The target was a bacterial YCII-related domain-containing protein.

Target sequence: MPDFMFVYHGGKPPESQEAIDKAMAAWGKWMQDHGPALTDAGNPVGMSKTVTSSGTTDNGGANPVSGYSIVSAADIAEACRIASSNPMVAGGGSVEVAEIVPISM

Starting antibody Fv, with the heavy and light chains each numbered sequentially: VH: QVQLQQSGAELVKPGASVKLSCKASGYTFTDFEMYWVKQRPGQGLEWIGEIEPDNGYTNFNEKFKSKATLTVDKSSSTAYMQLSSLTSEDSAVYYCTRDFFLQYWGQGTLVTVSA VL: DIQMTQSPASLSVSVGETVTITCRASENVGIFLAWYQQKQGKSPQLLVYAASILKDGVPSRFSGSGSGTQYSLKINSLQSEDFGSYYCQHQFGGQWTFGGGTKLEIK

Predicted structure:
């Protein structure tokens, strides 16, 4: 069964302990609801940098990553259904869903 | 400050029912689920169930499905647990605790079932 | 249901020692593992959530580790206020199941 990378973008940083608690609870429930499909529940990430041949820029340019998960699903349509209930979507952010293509090294 | 203030100790007879309360303050009551936990004297902790205050949806540990009834009063920010058909096995401290990670706990209510 | 086996059931130790408490789940619970401390006559308090994340205000001498089915709580340089009972707990599959507990006593 394929794995899909969920790359989280955007969303508002929580501004209070109550907002932090609410975000954590929503993530806990989503991860519980989709536990069997989660290959890697993932982590939030800090501020990012983008490195190119012309140098280093902050925050991945216009669309910085805010976290990730790895999800097992039969196809990308199912992966997107799983992503549609993710707290990032309700929170005004987005989930970029991309199939992981295994390479023999 | 999140606070959960539980009702006082209960001394009840076998076969009776009891209703325990948990008054919440310091947060938006309807935004967080309330959980209930049992602890018999000198023993460990058992999850009883949860209630979503906004819509009244409940989820129970199967062991407690016919023992406990969970309700809320949104206007007073108070959660309730009714325990029915009490036996000595129900003598315990009962806690309310808030949200998925059980981060905030009430002080507990001692229920003693005495024949 | 997923069973939680916690060990040891009790432990007698001195201030300044290092303690490790273990918890084994009958199935993979991933990061859905928490640790609680309960002092005599008090309600439980969350120490660690998501297997390894220390709750704000918990001393850095506490640490959680593990994944899958095997988890540990470690207390470095035990202090007198650390005596009491410790519980692991999983939140996987719509259940909130606690381990049997570990009573930590002064030697």
């Amino acid at each position: 069964m394929p794995d899909f990378m969920f790359v989280y973008h955007g969303g508002k940083p929580p501004e209070s302990q109550e907002a932090i608690d609410k975000a954590m609870a929503a993530w806990g429930k989503w991860m519980q609801d989709h536990g069997p499909a989660l290959t890697d529940a993932g982590n939030p990430v800090g501020m990012s940098k983008t490195v190119t041949s012309s140098g280093t820029t902050d925050n991945g340019g216009a669309n910085p990553v805010s976290g990730y998960s790895i999800v097992s699903a039969a196809d990308i349509a199912e992966a997107c259904r799983i992503a549609s209930s993710n707290p990032m979507v309700a929170g005004g952010g987005s989930v970029e869903v991309a199939e992981i293509v295994p390479i023999s090294m | 400050q999140v606070q959960l203030q539980q009702s006082g100790a209960e001394l009840v007879k076998p076969g009776a029912s009891v209703k325990l309360s948990c008054k919440a303050s310091g947060y938006t009551f309807t935004d967080f689920e309330m959980y209930w936990v049992k602890q018999r004297p000198g023993q460990g902790l058992e999850w009883i169930g949860e209630i979503e205050p906004d819509n009244g949806y409940t989820n129970f540990n199967e062991k407690f499905k016919s023992k406990a009834t969970l309700t809320v009063d949104k206007s007073s920010s108070t959660a309730y647990m009714q325990l029915s058909s009490l036996t000595s096995e129900d003598s315990a401290v009962y806690y309310c605790t808030r949200d998925f990670f059980l981060q905030y706990w009430g002080q507990g209510t001692l229920v003693t079932v005495s024949a | 249901d997923i069973q939680m086996t916690q060990s040891p059931a009790s432990l007698s130790v001195s201030v300044g020692e290092t303690v490790t408490i273990t918890c084994r789940a009958s199935e993979n619970v991933g990061i859905f593992l928490a640790w609680y401390q309960q002092k005599q006559g008090k309600s439980p308090q969350l120490l660690v959530y998501a297997a390894s994340i220390l709750k704000d205000g918990v001393p850095s001498r506490f640490s959680g580790s593990g994944s899958g089915t095997q988890y540990s709580l470690k207390i470095n340089s035990l202090q007198s206020e650390d005596f009491g009972s410790y519980y692991c707990q999983h939140q996987f599959g719509g259940q909130w199941t606690f381990g049997g507990g570990t009573k930590l006593e002064i030697k």

All structures here were computed, and every statement about binding rests on a prediction of the interface rather than a measurement.

## Candidate 1: heavy D99S+Q103D

In CDR-H3 of the starting design, heavy D99 lay near the like-charged target D21, while heavy Q103 hydrogen-bonded to it. The predicted effect of D99S+Q103D was neutral, so the start remained the running best.

Heavy S99 grazed target A25, heavy D103 sat near target D21, and heavy Y104 lost its hold on that aspartate. One repulsion had probably been traded for another.

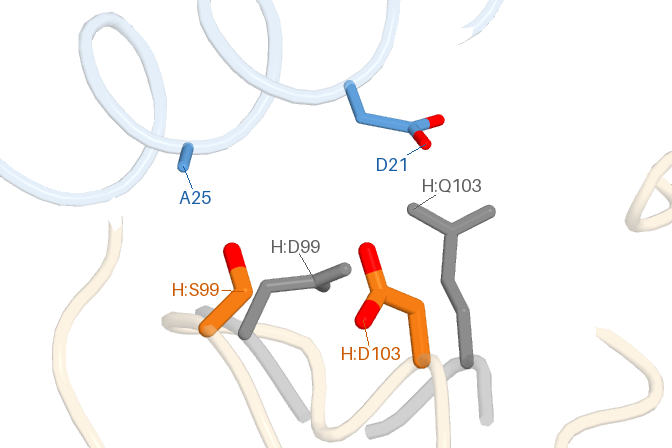
Heavy D99S+Q103D beside target D21 and A25, with old side chains in gray, new ones in orange and target residues in blue. These views use one predicted model apiece and draw its polar contacts as dashes; the text counts only contacts that most of the models share.

## Candidate 2: heavy Q103D

Heavy Q103D alone replaced the glutamine that hydrogen-bonded to target D21. It came out behind in the prediction and was dropped.

The new aspartate faced that like charge, and heavy F100 lost contact with target A25 and K29. Exchanging a hydrogen bond for repulsion was the likely cost, which D99S may have offset in the previous candidate.

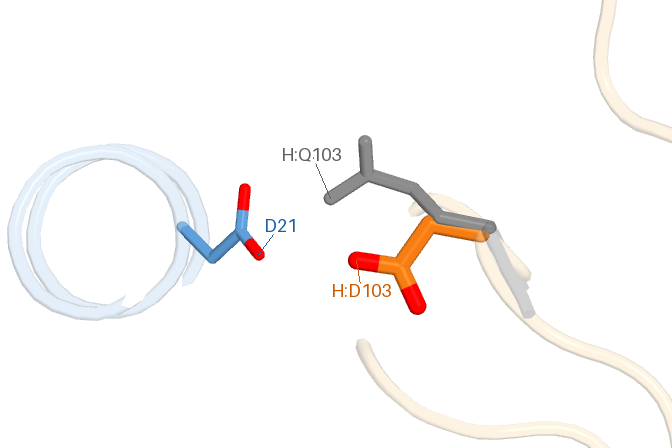
Heavy Q103D beside target D21.

## Candidate 3: light G30L+F32L

In CDR-L1, light G30 made no consistent contact, and light F32 rested against target M31 and Q32. G30L+F32L was predicted to be advantageous and became the running best.

Light L30 reached target G35 and L38, light L32 kept the phenylalanine's partners, and heavy Q103 gained contact with target M24. Added nonpolar surface at position 30 plausibly helped, although neither mutation was tested alone.

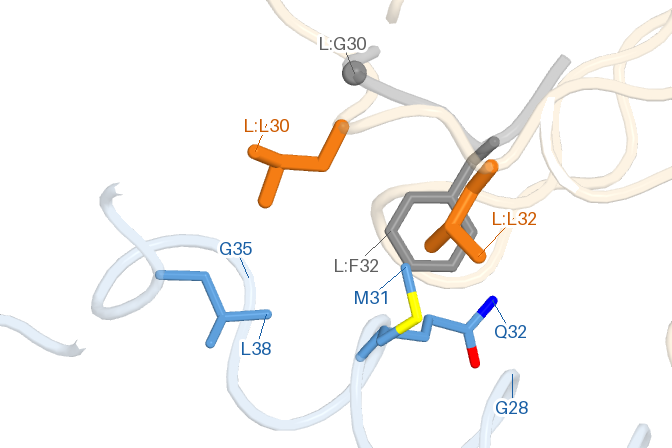
Light G30L+F32L with target G28, M31, Q32, G35 and L38.

## Candidate 4: heavy F100W + light L32E

Heavy F100 in CDR-H3 lay along target A25, G28, K29 and Q32, and light L32 touched target M31 and Q32. Mutating them to tryptophan and glutamate, respectively, had a strongly negative predicted effect, and the pair was discarded.

The complex could not be modelled reliably. The larger ring may not have fitted against the helix, or the charge may have been unwelcome beside methionine, but the two could not be separated.

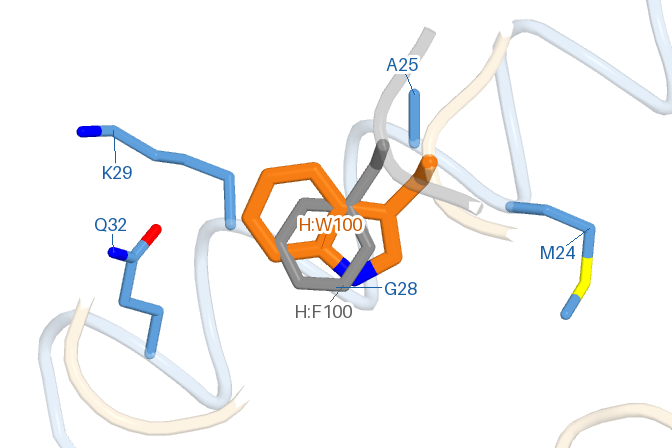
Heavy F100W with target M24, A25, G28, K29 and Q32.

## Candidate 5: light F92L+G94P

In CDR-L3, light F92 covered target G35, while light G94 only brushed target Q32. F92L+G94P fell behind the running best in the prediction and was not kept.

Light L92 made only marginal contact with target M31 and G35, as did light P94 with target Q32. Light G93 gained a backbone hydrogen bond to that glutamine. Losing a flat ring over the glycine may have outweighed this bond, though proline could also have strained the loop.

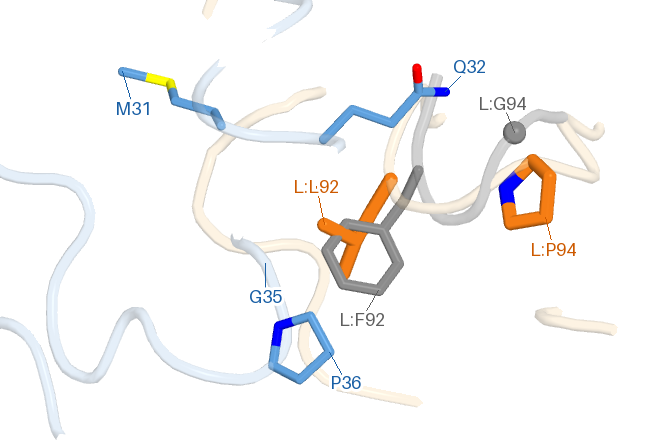
Light F92L+G94P with target M31, Q32, G35 and P36.

## Candidate 6: heavy F32E

Heavy F32 in CDR-H1 nestled against target E18, D21 and K22. F32E was predicted to be severely damaging and was rejected.

No dependable binding arrangement emerged. The mutation presumably removed aromatic packing while bringing a negative charge toward the target's acidic side chains.

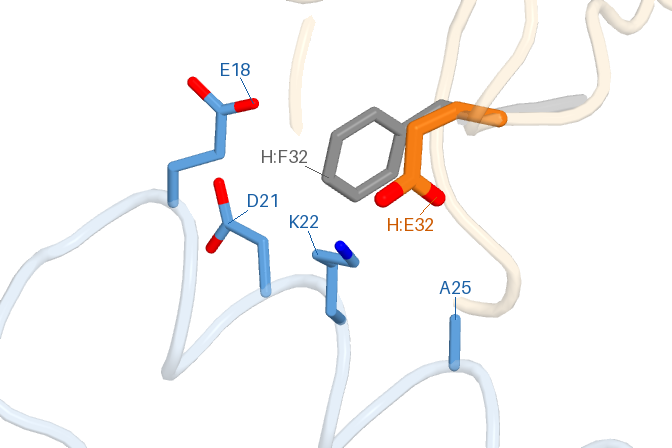
Heavy F32E, laid onto the earlier design's pose, with target E18, D21, K22 and A25.

## Candidate 7: heavy F101W

Heavy F101 in CDR-H3 contacted target M24 and G28. With F101W, the candidate came out ahead in the prediction and became the running best.

Tryptophan retained those contacts, reached target M31 and hydrogen-bonded to the backbone of target M24. Its indole offers a broader surface and an NH donor that phenylalanine lacks, which probably explained the gain.

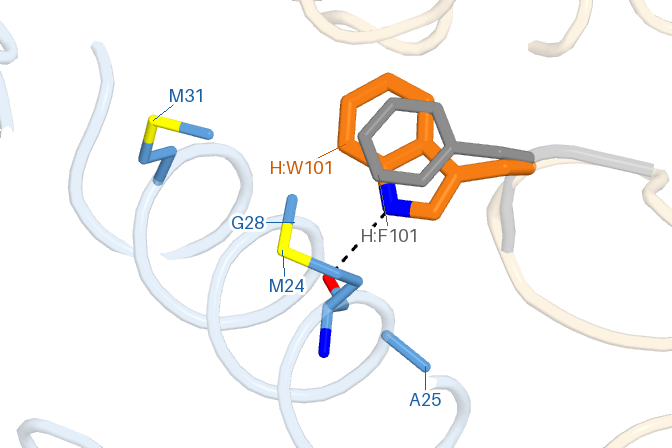
Heavy F101W with target M24, A25, G28 and M31.

## Candidate 8: light Q91N

Light Q91 in CDR-L3 hydrogen-bonded through its backbone to target Q32. Q91N was predicted to be tolerated, leaving the running best unchanged.

The bond survived, as might be expected of a main-chain interaction. Heavy W101 lost contact with target M31 at no evident cost.

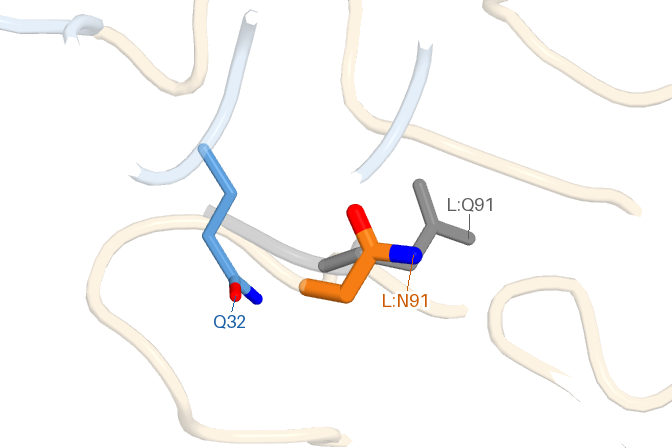
Light Q91N beside target Q32.

## Candidate 9: heavy F32N

Heavy F32N put a small, neutral amide in place of the ring lying against target E18, D21 and K22. The predicted effect was negative, and phenylalanine stayed.

Asparagine found no lasting partner, and heavy T28 lost its hydrogen bonds to target E18, although heavy D31 gained packing against target K22. Since an uncharged replacement also fell behind, the ring itself appeared to matter, with glutamate's charge probably an added penalty.

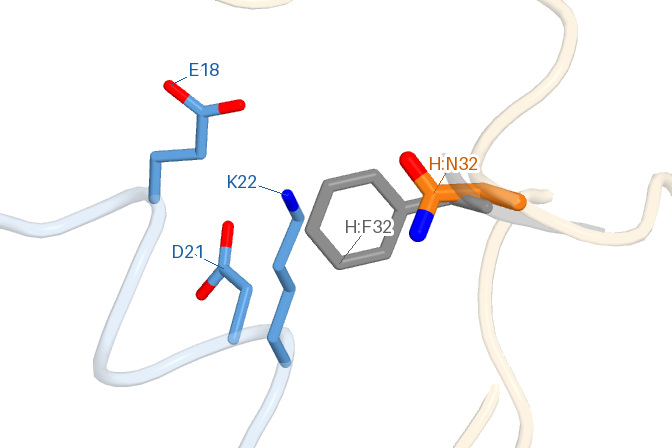
Heavy F32N with target E18, D21 and K22.

## Candidate 10: light L30I

In the running best, light L30 touched target L38 and A41. L30I came out about level in the prediction and was not adopted.

Isoleucine settled against target G35 and L38. The two equally sized nonpolar side chains seemed interchangeable here.

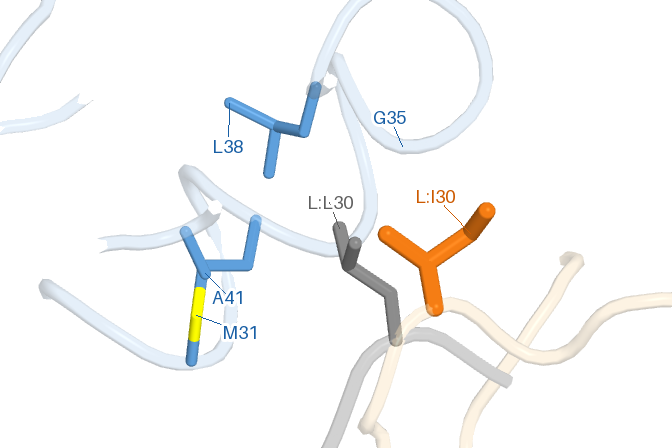
Light L30I with target M31, G35, L38 and A41.

## Candidate 11: heavy R98S + light Y49W

Heavy R98 in CDR-H3 formed a salt bridge with target D21, and the framework residue light Y49 leaned on target M24. Heavy R98S + light Y49W came out far behind in the prediction and was set aside.

Serine no longer engaged the target, whereas light W49 still met target M24. Heavy F32 exchanged its contact with target E18 for A25. The missing salt bridge was the likelier cause, though the bulkier tryptophan could have contributed.

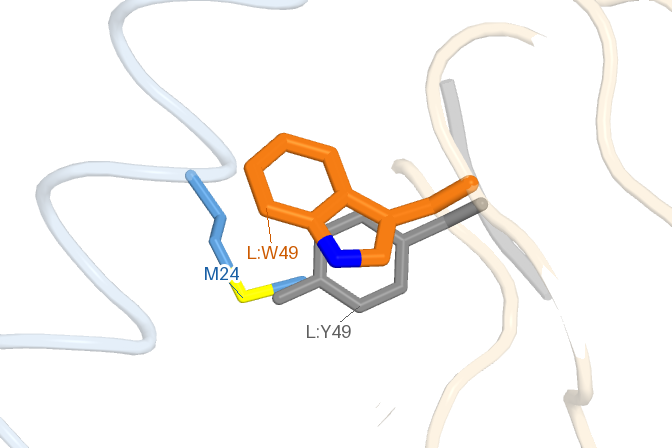
Light Y49W beside target M24.

## Candidate 12: light W96L

Light W96 in CDR-L3 only skimmed target Q32 in the running best. W96L made little predicted difference and was not carried forward.

Leucine had no regular target contact. Among shifts elsewhere, heavy E33 gained a salt bridge with target K29, while heavy Q103 lost its hydrogen bond to target D21. These may have balanced, and the tryptophan apparently contributed little directly.

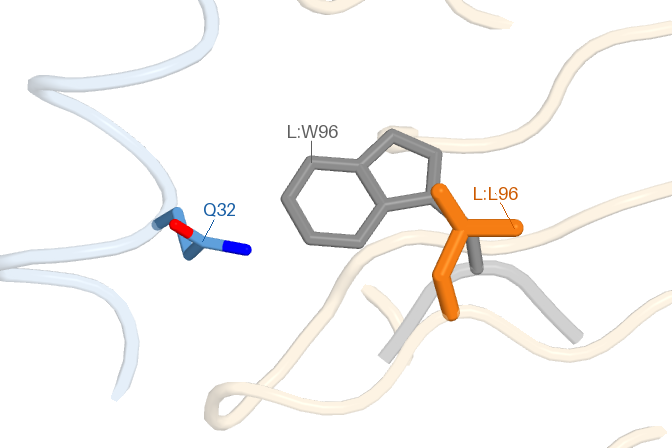
Light W96L beside target Q32.

## Candidate 13: heavy G26K

Heavy G26 in CDR-H1 made glancing contact with target E18. The predicted effect of G26K was neutral, and the running best stood.

Although lysine can pair with glutamate, it formed no persistent contact, suggesting that it faced solvent. Light I31 lost contact with target M31 without an apparent penalty.

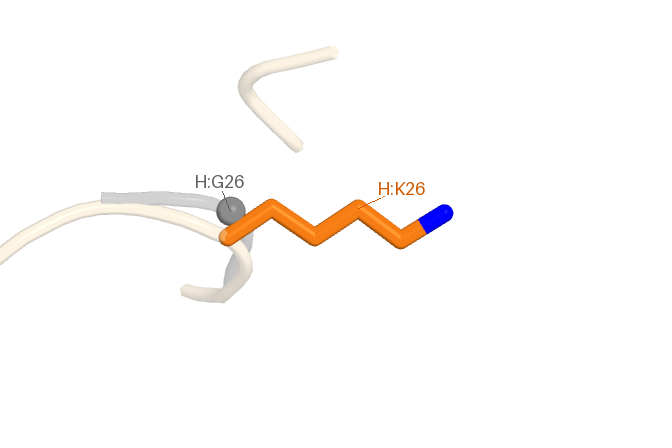
Heavy G26K, with no target residue close enough to be drawn.

## Candidate 14: heavy G26S

Heavy G26S placed a small polar side chain at the same position on the fringe of target E18. It was predicted to be tolerated but was not retained.

Serine touched that glutamate as faintly as glycine had. Both replacements thus pointed to a peripheral position.

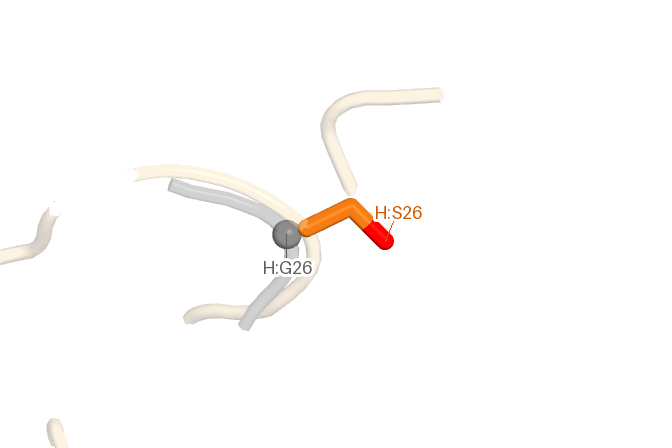
Heavy G26S, with no target residue near enough to be shown.

## Candidate 15: light L30Y

Light L30Y introduced an aromatic ring where leucine touched target L38 and A41. The predicted effect was positive, making this the running best.

Tyrosine lay against target G35 and P36, and light F92 moved from the former to the latter. Heavy W101 lost contact with target M31, and light I31 with target A41. Aromatic rings pack well over glycine and proline, which may explain why tyrosine improved on leucine when isoleucine did not.

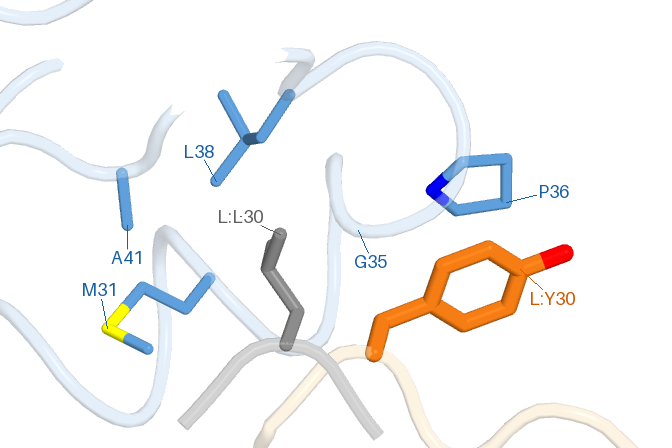
Light L30Y with target M31, G35, P36, L38 and A41.

## Candidate 16: heavy W101L

Heavy W101 covered target M24 and G28 and hydrogen-bonded to the methionine's backbone. W101L was predicted to be damaging, so tryptophan remained.

Leucine kept only the packing against target M24, a contact that heavy Q103 now lost. Both leucine and phenylalanine had trailed tryptophan, supporting a role for the indole's breadth and hydrogen bond.

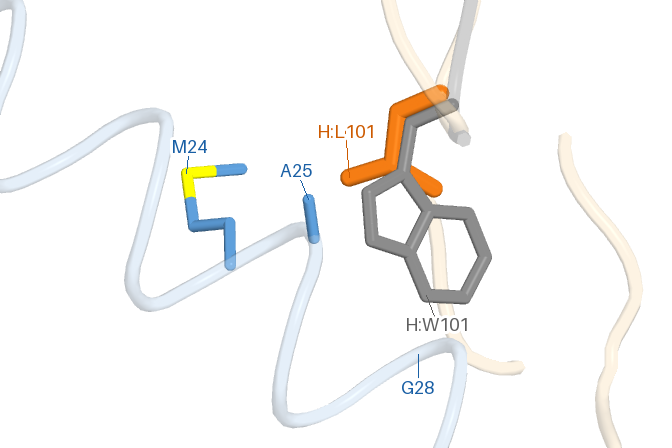
Heavy W101L with target M24, A25 and G28.

## The final design and the target's preferences

Candidate 15 was the overall best and came out far ahead of the start in the prediction. It carried heavy F101W and light G30Y+F32L.

Final sequences: VH: QVQLQQSGAELVKPGASVKLSCKASGYTFTDFEMYWVKQRPGQGLEWIGEIEPDNGYTNFNEKFKSKATLTVDKSSSTAYMQLSSLTSEDSAVYYCTRDFWLQYWGQGTLVTVSA VL: DIQMTQSPASLSVSVGETVTITCRASENVYILLAWYQQKQGKSPQLLVYAASILKDGVPSRFSGSGSGTQYSLKINSLQSEDFGSYYCQHQFGGQWTFGGGTKLEIK

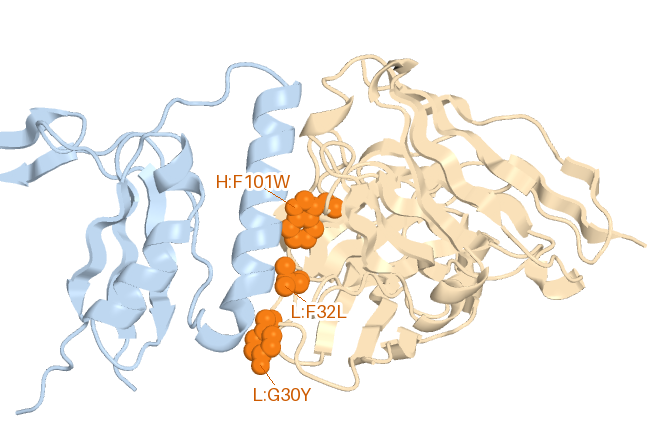
The whole final complex, with the target in pale blue, the binder in pale orange and side chains that differ from the start as orange spheres.

The predictions favored aromatic side chains along the target's helical surface: heavy F32 against target E18, D21 and K22, heavy W101 over target M24 and G28, and light Y30 at target G35 and P36. They were also consistent with keeping the rings of heavy F100 and light F92 and a nonpolar residue at light 32, although these were changed only in paired mutations.

Around target D21, they favored a positive charge and hydrogen-bond donors, supplied by heavy R98, Q103 and Y104. Heavy 26, light 91 and light 96 accepted the replacements tried without benefit. The changes to avoid, by these predictions, were adding negative charge near target E18 and D21, replacing the rings at heavy 32 and 101 with smaller side chains and, probably, removing the salt bridge made by heavy R98.